# Swap by swap: fitting a small protein to a YchJ-like NTF2 domain

The target is the YchJ-like middle NTF2-like domain-containing protein from *Crenothrix polyspora*, and the sequence used here may be one domain of it.

Target sequence: MTACYCGSGQAFAECCEPYHLSQKQAGTAEVLMRSRYSAFVLENEMYLLTTWDEAKRPLSLDFAKDGVTWQRLEIIRCNKGREVHSQGTVEFKAYYQQDSQHFVLHEISRFSKKQGVWRYIDGAVKVSSVSVAKS

Starting binder, a minibinder of 83 residues: MARILGIIEDDDLLALAVEEEDGTVDLTFFPSRSQMLSYARSEYGFSPEEVLSVANQEEVREEARRALRVIGLEEQYRRARRQ

Co-folded model of the target and the binder:
Amino acid sequence: MTACYCGSGQAFAECCEPYHLSQKQAGTAEVLMRSRYSAFVLENEMYLLTTWDEAKRPLSLDFAKDGVTWQRLEIIRCNKGREVHSQGTVEFKAYYQQDSQHFVLHEISRFSKKQGVWRYIDGAVKVSSVSVAKS
Amino acid sequence: MARILGIIEDDDLLALAVEEEDGTVDLTFFPSRSQMLSYARSEYGFSPEEVLSVANQEEVREEARRALRVIGLEEQYRRARRQ
């Protein structure tokens, strides 16, 4: 049993995997964000592209060229994005390693619901290199 | 005391690179110059003159493109800047 990559504390099979398998649709922006993060970890391009706003969707994602290992997700706050809303934002930090260097992606991601389906639009992005303090 | 490492301002990107006192490097992306200048003042206390006087550096540009590719936003920033 694999713990979910999104850090929810649930097993992946009971958390994000049902969305990847098209067994469920995300009912909130936060759920969509968590499932998209797990998709980045698993390099699930199809899920990422189909949950992306059609006007903002990239043609493809190239996971192999960048050599990214995702380490942790921290949800900071959500604004709107509940089932009753049609728009919302999720502010998060995602920690990753690339070329043996540690980074923090800090993003405020925008989401919209159209015809009952939440999609990612884009985000305000800051990336920081994380220094390891000597003890 | 934070210091500016460089800015990137071209058709594809608008970004600010800053080194914090502890050696952390922050790379922040913006849709406009005015937002970048406002952010630099509010977050770090840099004046517009300090920010705009820093020359672009290829290492900062490459790091910015790599970061945007990680999350699939490189094309969106390119298109937004051109409009």

Every structure and every outcome below was computed, with binding effects predicted by scoring interfaces that a model generated; nothing was measured in a lab.

1. The first variant changed one residue of the starting design, I8A. I8 sat in the binder's first strand and had no steady contact with the target. Carrying I8A, the binder formed an interaction with the target that was predicted to be far stronger than that of the starting design. A8 made no steady contact with the target either, so the contacts don't explain the gain. I8A was carried forward.

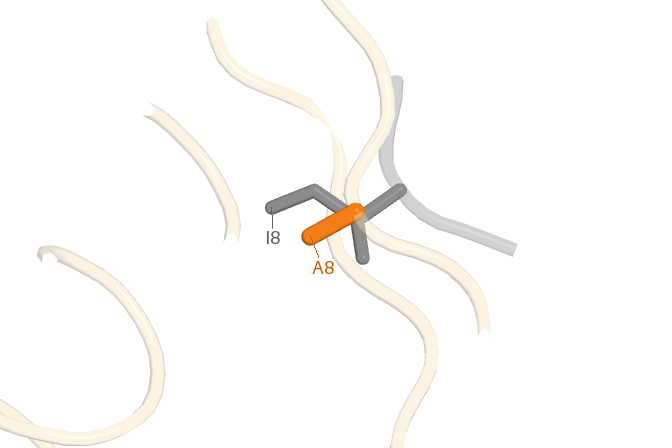
Close-up of I8A, with the old side chain in gray and the new one in orange; target residues are blue in these views, but none is close enough to be drawn here. In every panel, a dashed line is a polar contact in that particular model; the text counts only contacts that most of the models share.

2. The next variant combined L27Y, F29H and V70F. In the binder's third strand, L27 and F29 paired backbone to backbone with the target's V127 and V125, and F29's side chain also rested on V125. V70, in the third helix, nestled against the target's V68, W70 and Y96. Versus the best design so far, the L27Y, F29H, V70F variant was probably much the weaker binder. The model found no placement it could trust, so there are no new contacts to read. One possible reason is that the larger ring at 70 crowded a spot that valine filled neatly, but the three swaps can't be separated.

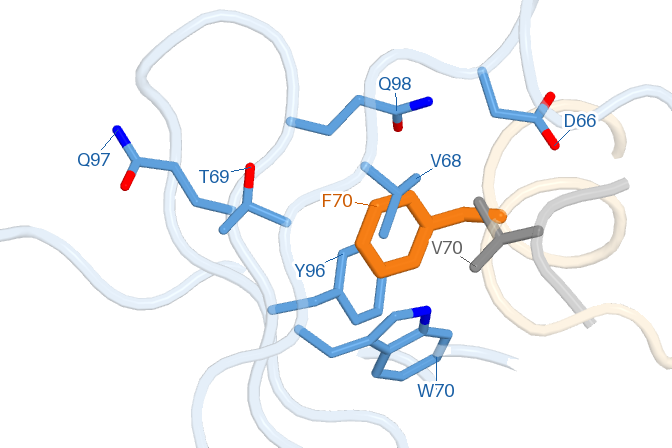
Close-up of V70F, laid onto the earlier design's pose, near the target's V68, W70 and Y96.

3. Here L27V was paired with E75K. L27 held its backbone pairing with the target's V127, while E75, in the binder's last helix, only grazed the target's P58. Together, L27V and E75K likely made the binder much looser than the best design so far. V27 kept the backbone pairing, and K75 gained ground, resting on P58 and hydrogen bonding to the target's S60. The listed contacts therefore don't account for the drop, and neither swap can be singled out.

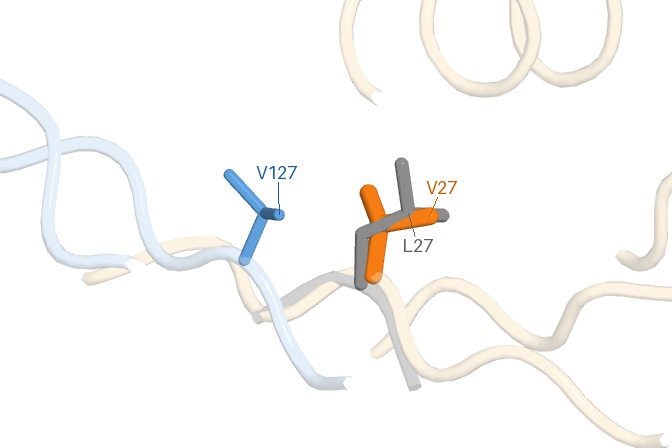
Close-up of L27V beside the target's V127.

4. This variant carried Y44P and R66F. Y44, in the binder's first helix, had no steady contact with the target. R66, in the third helix, lay against the target's Q98 and formed a salt bridge with its D99. The sequence containing Y44P and R66F was predicted to bind the target far more loosely. Again the model offered no reliable pose. Phenylalanine has no charge to offer D99, which may have hurt, though proline often disrupts helices and could be responsible instead.

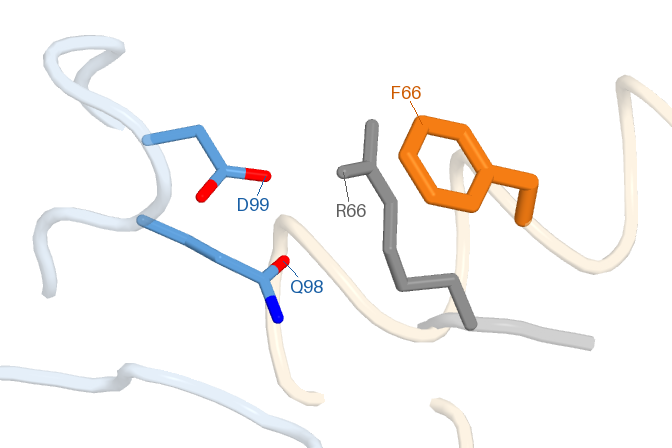
Close-up of R66F, laid onto the earlier design's pose, near the target's Q98 and D99.

5. Next came P31K and E62A. P31 sat in a binder loop and E62 in the third helix, and neither steadily touched the target. Carrying P31K and E62A, the binder formed an interaction with the target that was predicted to be stronger than that of the best design so far. K31 made a salt bridge with the target's D122, despite lying near the like-charged K56, while A62 touched nothing. L73 of the binder picked up the target's W52, and R66 lost its salt bridge with D99. Opposite charges meeting at D122 may explain the gain, but E62A was not tested apart. Both swaps were carried forward.

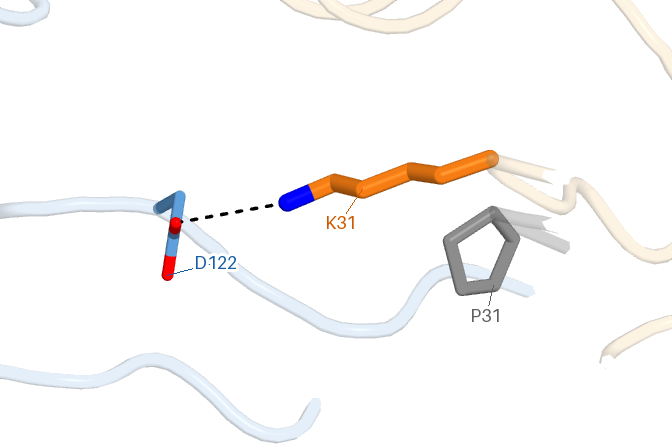
Close-up of P31K beside the target's D122.

6. A single swap followed, R79T. R79, near the end of the binder's last helix, hydrogen bonded through its side chain to the backbone of the target's A55, K56 and R57. Versus the best design so far, the R79T variant was probably an equally good binder. T79 had no steady contact with the target. The binder's L73 also let go of W52, while its D26 gained a salt bridge with the target's K126. Threonine is much shorter than arginine, which likely explains the lost bonds, and those bonds seem to have counted for little. The best design so far kept R79.

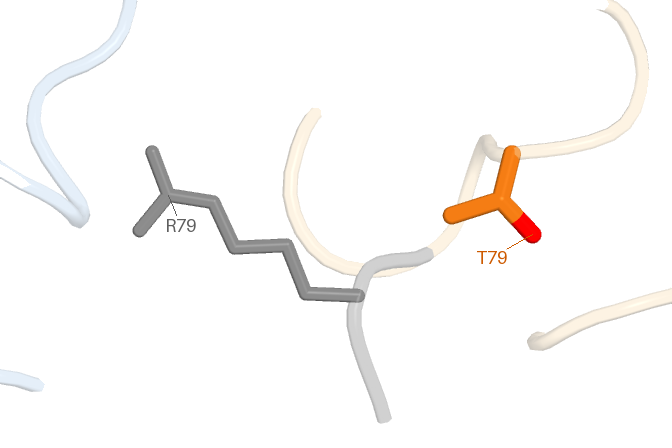
Close-up of R79T, with the old binder laid onto the new pose and no target residue near enough to be drawn.

7. This variant held R3K, T24Q and F29I. R3, in the first strand, had no steady contact with the target. T24, in the third strand, brushed the target's S128 and S129, and F29 paired with V125 through its backbone while its side chain rested there too. R3K, T24Q and F29I together likely made the binder neither tighter nor looser than the best design so far. Q24 settled against S128, K3 touched nothing, and I29 kept only the backbone pairing. Small gains and losses elsewhere may have balanced out. The swaps were not kept.

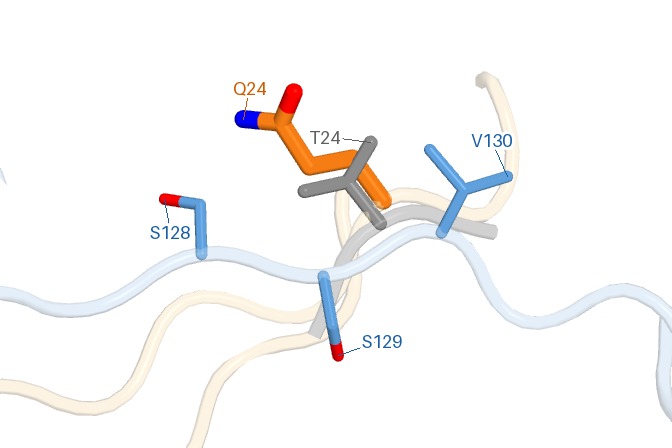
Close-up of T24Q near the target's S128 and S129.

8. F29A then tested position 29 alone, starting from the same phenylalanine, with its backbone pairing and side-chain contact at the target's V125. The sequence containing F29A was predicted to bind the target with unchanged tightness. A29 kept the backbone pairing but lost the side-chain contact. This suggests that the bulk of the ring added little here, perhaps because the backbone did most of the work. F29 stayed in the best design so far.

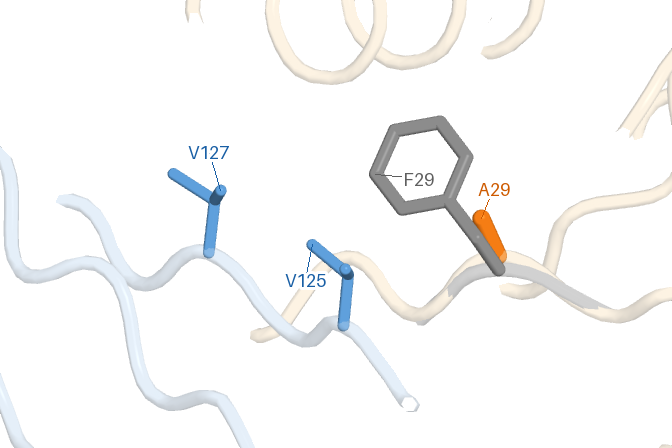
Close-up of F29A near the target's V125 and V127.

9. Three swaps came together here: D26T, L27V and V70Y. D26 rested on the target's K126 and hydrogen bonded to S128, L27 paired with V127 through its backbone, and V70 sat against V68, W70 and Y96. Carrying D26T, L27V and V70Y, the binder formed an interaction with the target that was predicted to be far weaker than that of the best design so far. T26 and V27 kept their contacts. Y70 reached the target's F40, F63, D66, V68 and W70 and hydrogen bonded to E43, but the whole binder shifted, and L73 and R79 lost contacts. The larger side chain at 70 may have forced that shift, though the combination leaves this open.

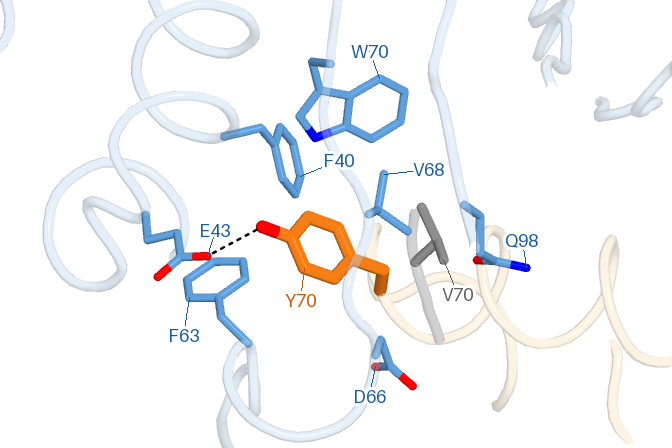
Close-up of V70Y among the target's F40, E43, F63, D66, V68 and W70.

10. The next set was Q35E, A55G and I71T. The binder's Q35, in its first helix, and A55, in a loop, had no steady contact with the target. I71, in the third helix, lay against the target's L105 and V125. Versus the best design so far, the Q35E, A55G, I71T variant was probably the stronger binder. T71 still covered L105 and V125, and E35 and G55 touched nothing. Elsewhere, the binder's R69 gained a salt bridge with the target's D66, L73 reached G123 and Y77 reached V125. The new charge pairing may have helped, but no single swap can take the credit. All three were carried forward.

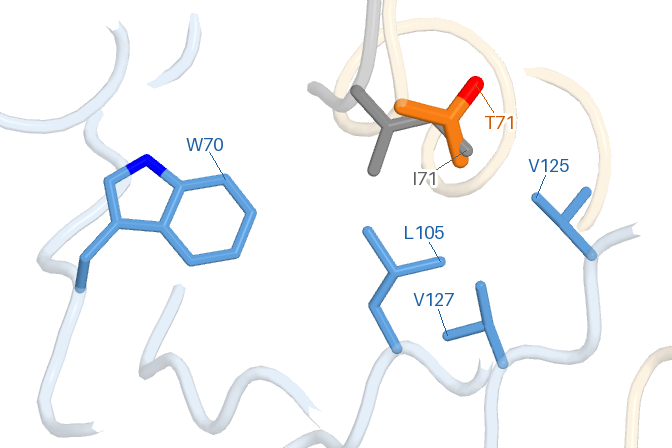
Close-up of I71T near the target's L105 and V125.

11. F29Y was then joined by R69L. F29 had its usual backbone pairing and side-chain contact at the target's V125, and R69, in the third helix, formed salt bridges with the target's D62 and D66. F29Y and R69L together likely made the binder much looser than the best design so far. Y29 kept both of its contacts, while L69 had no steady contact at all. Leucine carries no charge to pair with the two aspartates, a plausible reason for the loss, although F29Y was not ruled out.

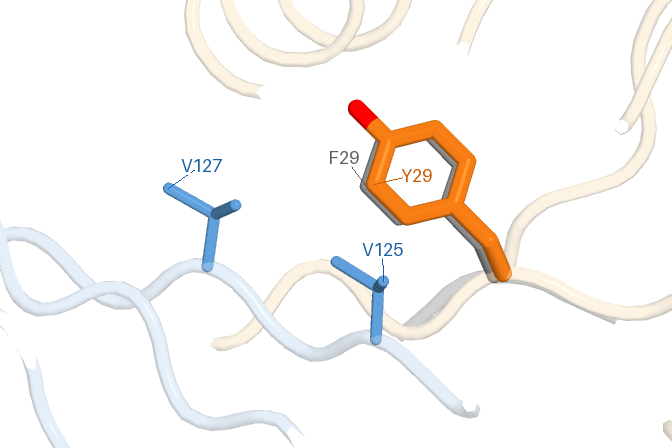
Close-up of F29Y near the target's V125 and V127.

12. This variant combined D26N, A67W and L73R. D26 touched the target's K126 and S128, A67 in the third helix rested on V127, and L73 in the last helix lay against W52, Y120 and G123. The sequence containing D26N, A67W and L73R was predicted to bind the target more loosely. N26 kept its contacts and W67 spread over Y96, L105, V125 and V127, but R73 only skimmed W52 and L61. A charged arginine may suit that largely greasy patch poorly, though the three swaps were never separated.

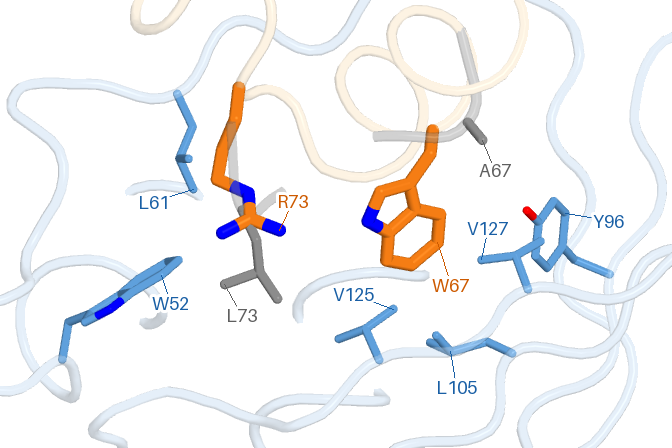
Close-up of L73R and A67W, with the old binder laid onto the new pose, near the target's W52, L61, Y96, L105, V125 and V127.

13. Y77F was tried alone. Y77, in the last helix, hydrogen bonded through its side chain to the backbone of the target's G123 and rested on V125. Carrying Y77F, the binder formed an interaction with the target that was predicted to match that of the best design so far. F77 merely grazed G123 and V125. Phenylalanine lacks tyrosine's hydroxyl and so cannot make that hydrogen bond, which apparently mattered little. Y77 was retained.

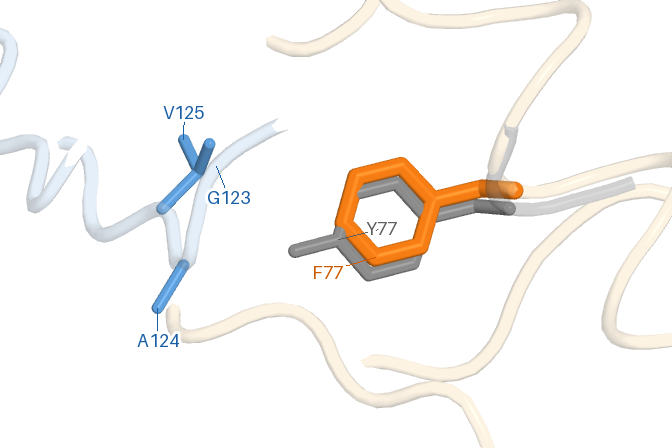
Close-up of Y77F near the target's G123 and V125.

14. V25L, F29L and Y39E came next. V25 paired backbone to backbone with the target's S129, F29 did the same with V125 and also covered it, and Y39, in the first helix, skimmed K126. Versus the best design so far, the V25L, F29L, Y39E variant was probably an equally good binder. L25 kept its pairing and added contact with S131, L29 kept both of its contacts, and E39 touched nothing. Leucine is greasy like the residues it replaced, which may be why the strand tolerated it. The best design so far was unchanged.

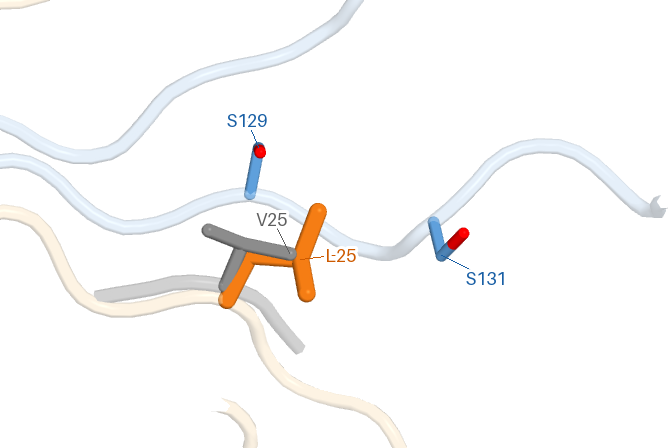
Close-up of V25L near the target's S129 and S131.

15. Here D26V, Q76H and Y77L were combined. D26 touched K126 and hydrogen bonded to S128, Q76 in the last helix rested on the target's D122, and Y77 contacted G123 and V125. D26V, Q76H and Y77L together likely made the binder much looser than the best design so far. H76 gained contact with K56 and a hydrogen bond to D122, but V26 kept only K126 and L77 lost steady contact altogether. Valine's side chain cannot hydrogen bond, so the loss at 26 may have contributed, but the mix doesn't show how much.

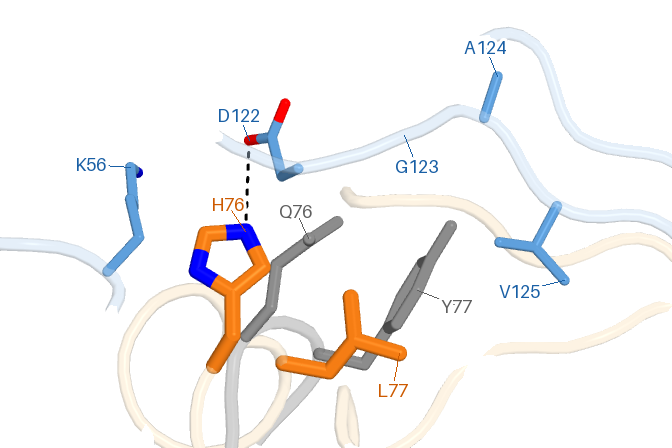
Close-up of Q76H and Y77L near the target's K56, D122, G123 and V125.

16. This variant carried E19K, L27F and F29G. E19, in the second strand, brushed the target's S131, L27 paired with V127 through its backbone, and F29 both paired with V125 and covered it. The sequence containing E19K, L27F and F29G was predicted to bind the target far more loosely. F27 and G29 kept their backbone pairings, while K19 lost its slight touch. Since A29 had also given up the side-chain contact without harm, that loss alone is a poor explanation. Glycine's extra flexibility may have unsettled the strand, but L27F could equally be at fault.

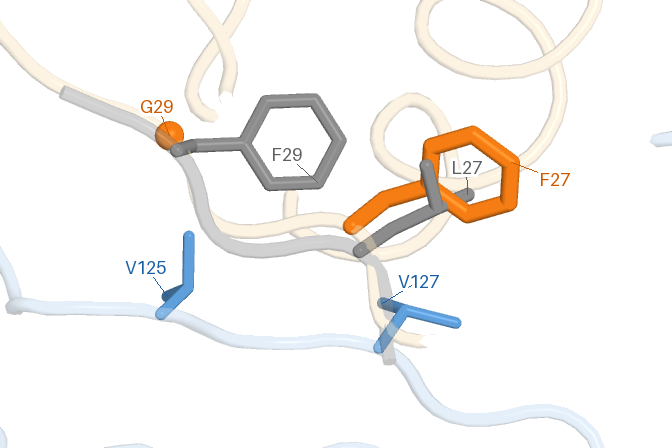
Close-up of L27F and F29G near the target's V125 and V127.

The best design overall was the one reached with Q35E, A55G and I71T, on top of I8A, P31K and E62A. It was predicted to bind far better than the starting design.

Final binder: MARILGIAEDDDLLALAVEEEDGTVDLTFFKSRSEMLSYARSEYGFSPEEVLSVGNQEEVRAEARRALRVTGLEEQYRRARRQ

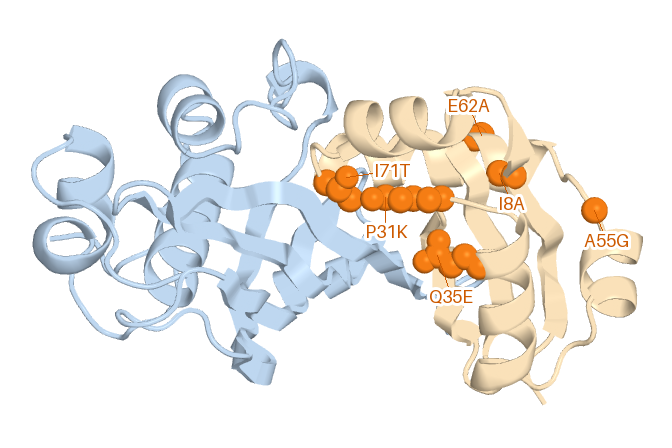
The whole final complex, with the target in pale blue, the binder in pale orange and the side chains that differ from the start shown as orange spheres.

**What this target wants from a binder**

The predictions favor a binder strand that pairs, backbone to backbone, with the target's edge from V125 to S131. In the final design, G23, V25, L27 and F29 do this. Position 29 is forgiving: alanine alone changed nothing, and isoleucine and leucine were harmless in mixed variants. Tyrosine, histidine and glycine appeared only in variants that fared far worse. Leucine is the safer choice at 27, since valine, tyrosine and phenylalanine all arrived with large losses, though never alone. At 26, aspartate suits K126 and S128; its replacements were never tested alone either.

Beside the strand, a helix should offer compact side chains to the target's V68, W70, Y96, L105 and V125. Valine at 70 and threonine at 71 fit, while both larger aromatics tried at 70 came with large losses. Arginines at 66 and 69 match the acidic D99, D62 and D66, and the predictions favor keeping that positive charge. Lysine at 31 does a similar job at D122.

On the last helix, a greasy residue at 73 looks better than a charged one against W52 and Y120. The hydrogen bonds from Y77 and R79 seem dispensable one at a time. Finally, contact isn't everything: I8A, which never steadily touched the target, came with a large predicted gain, while several variants that added contacts fared worse.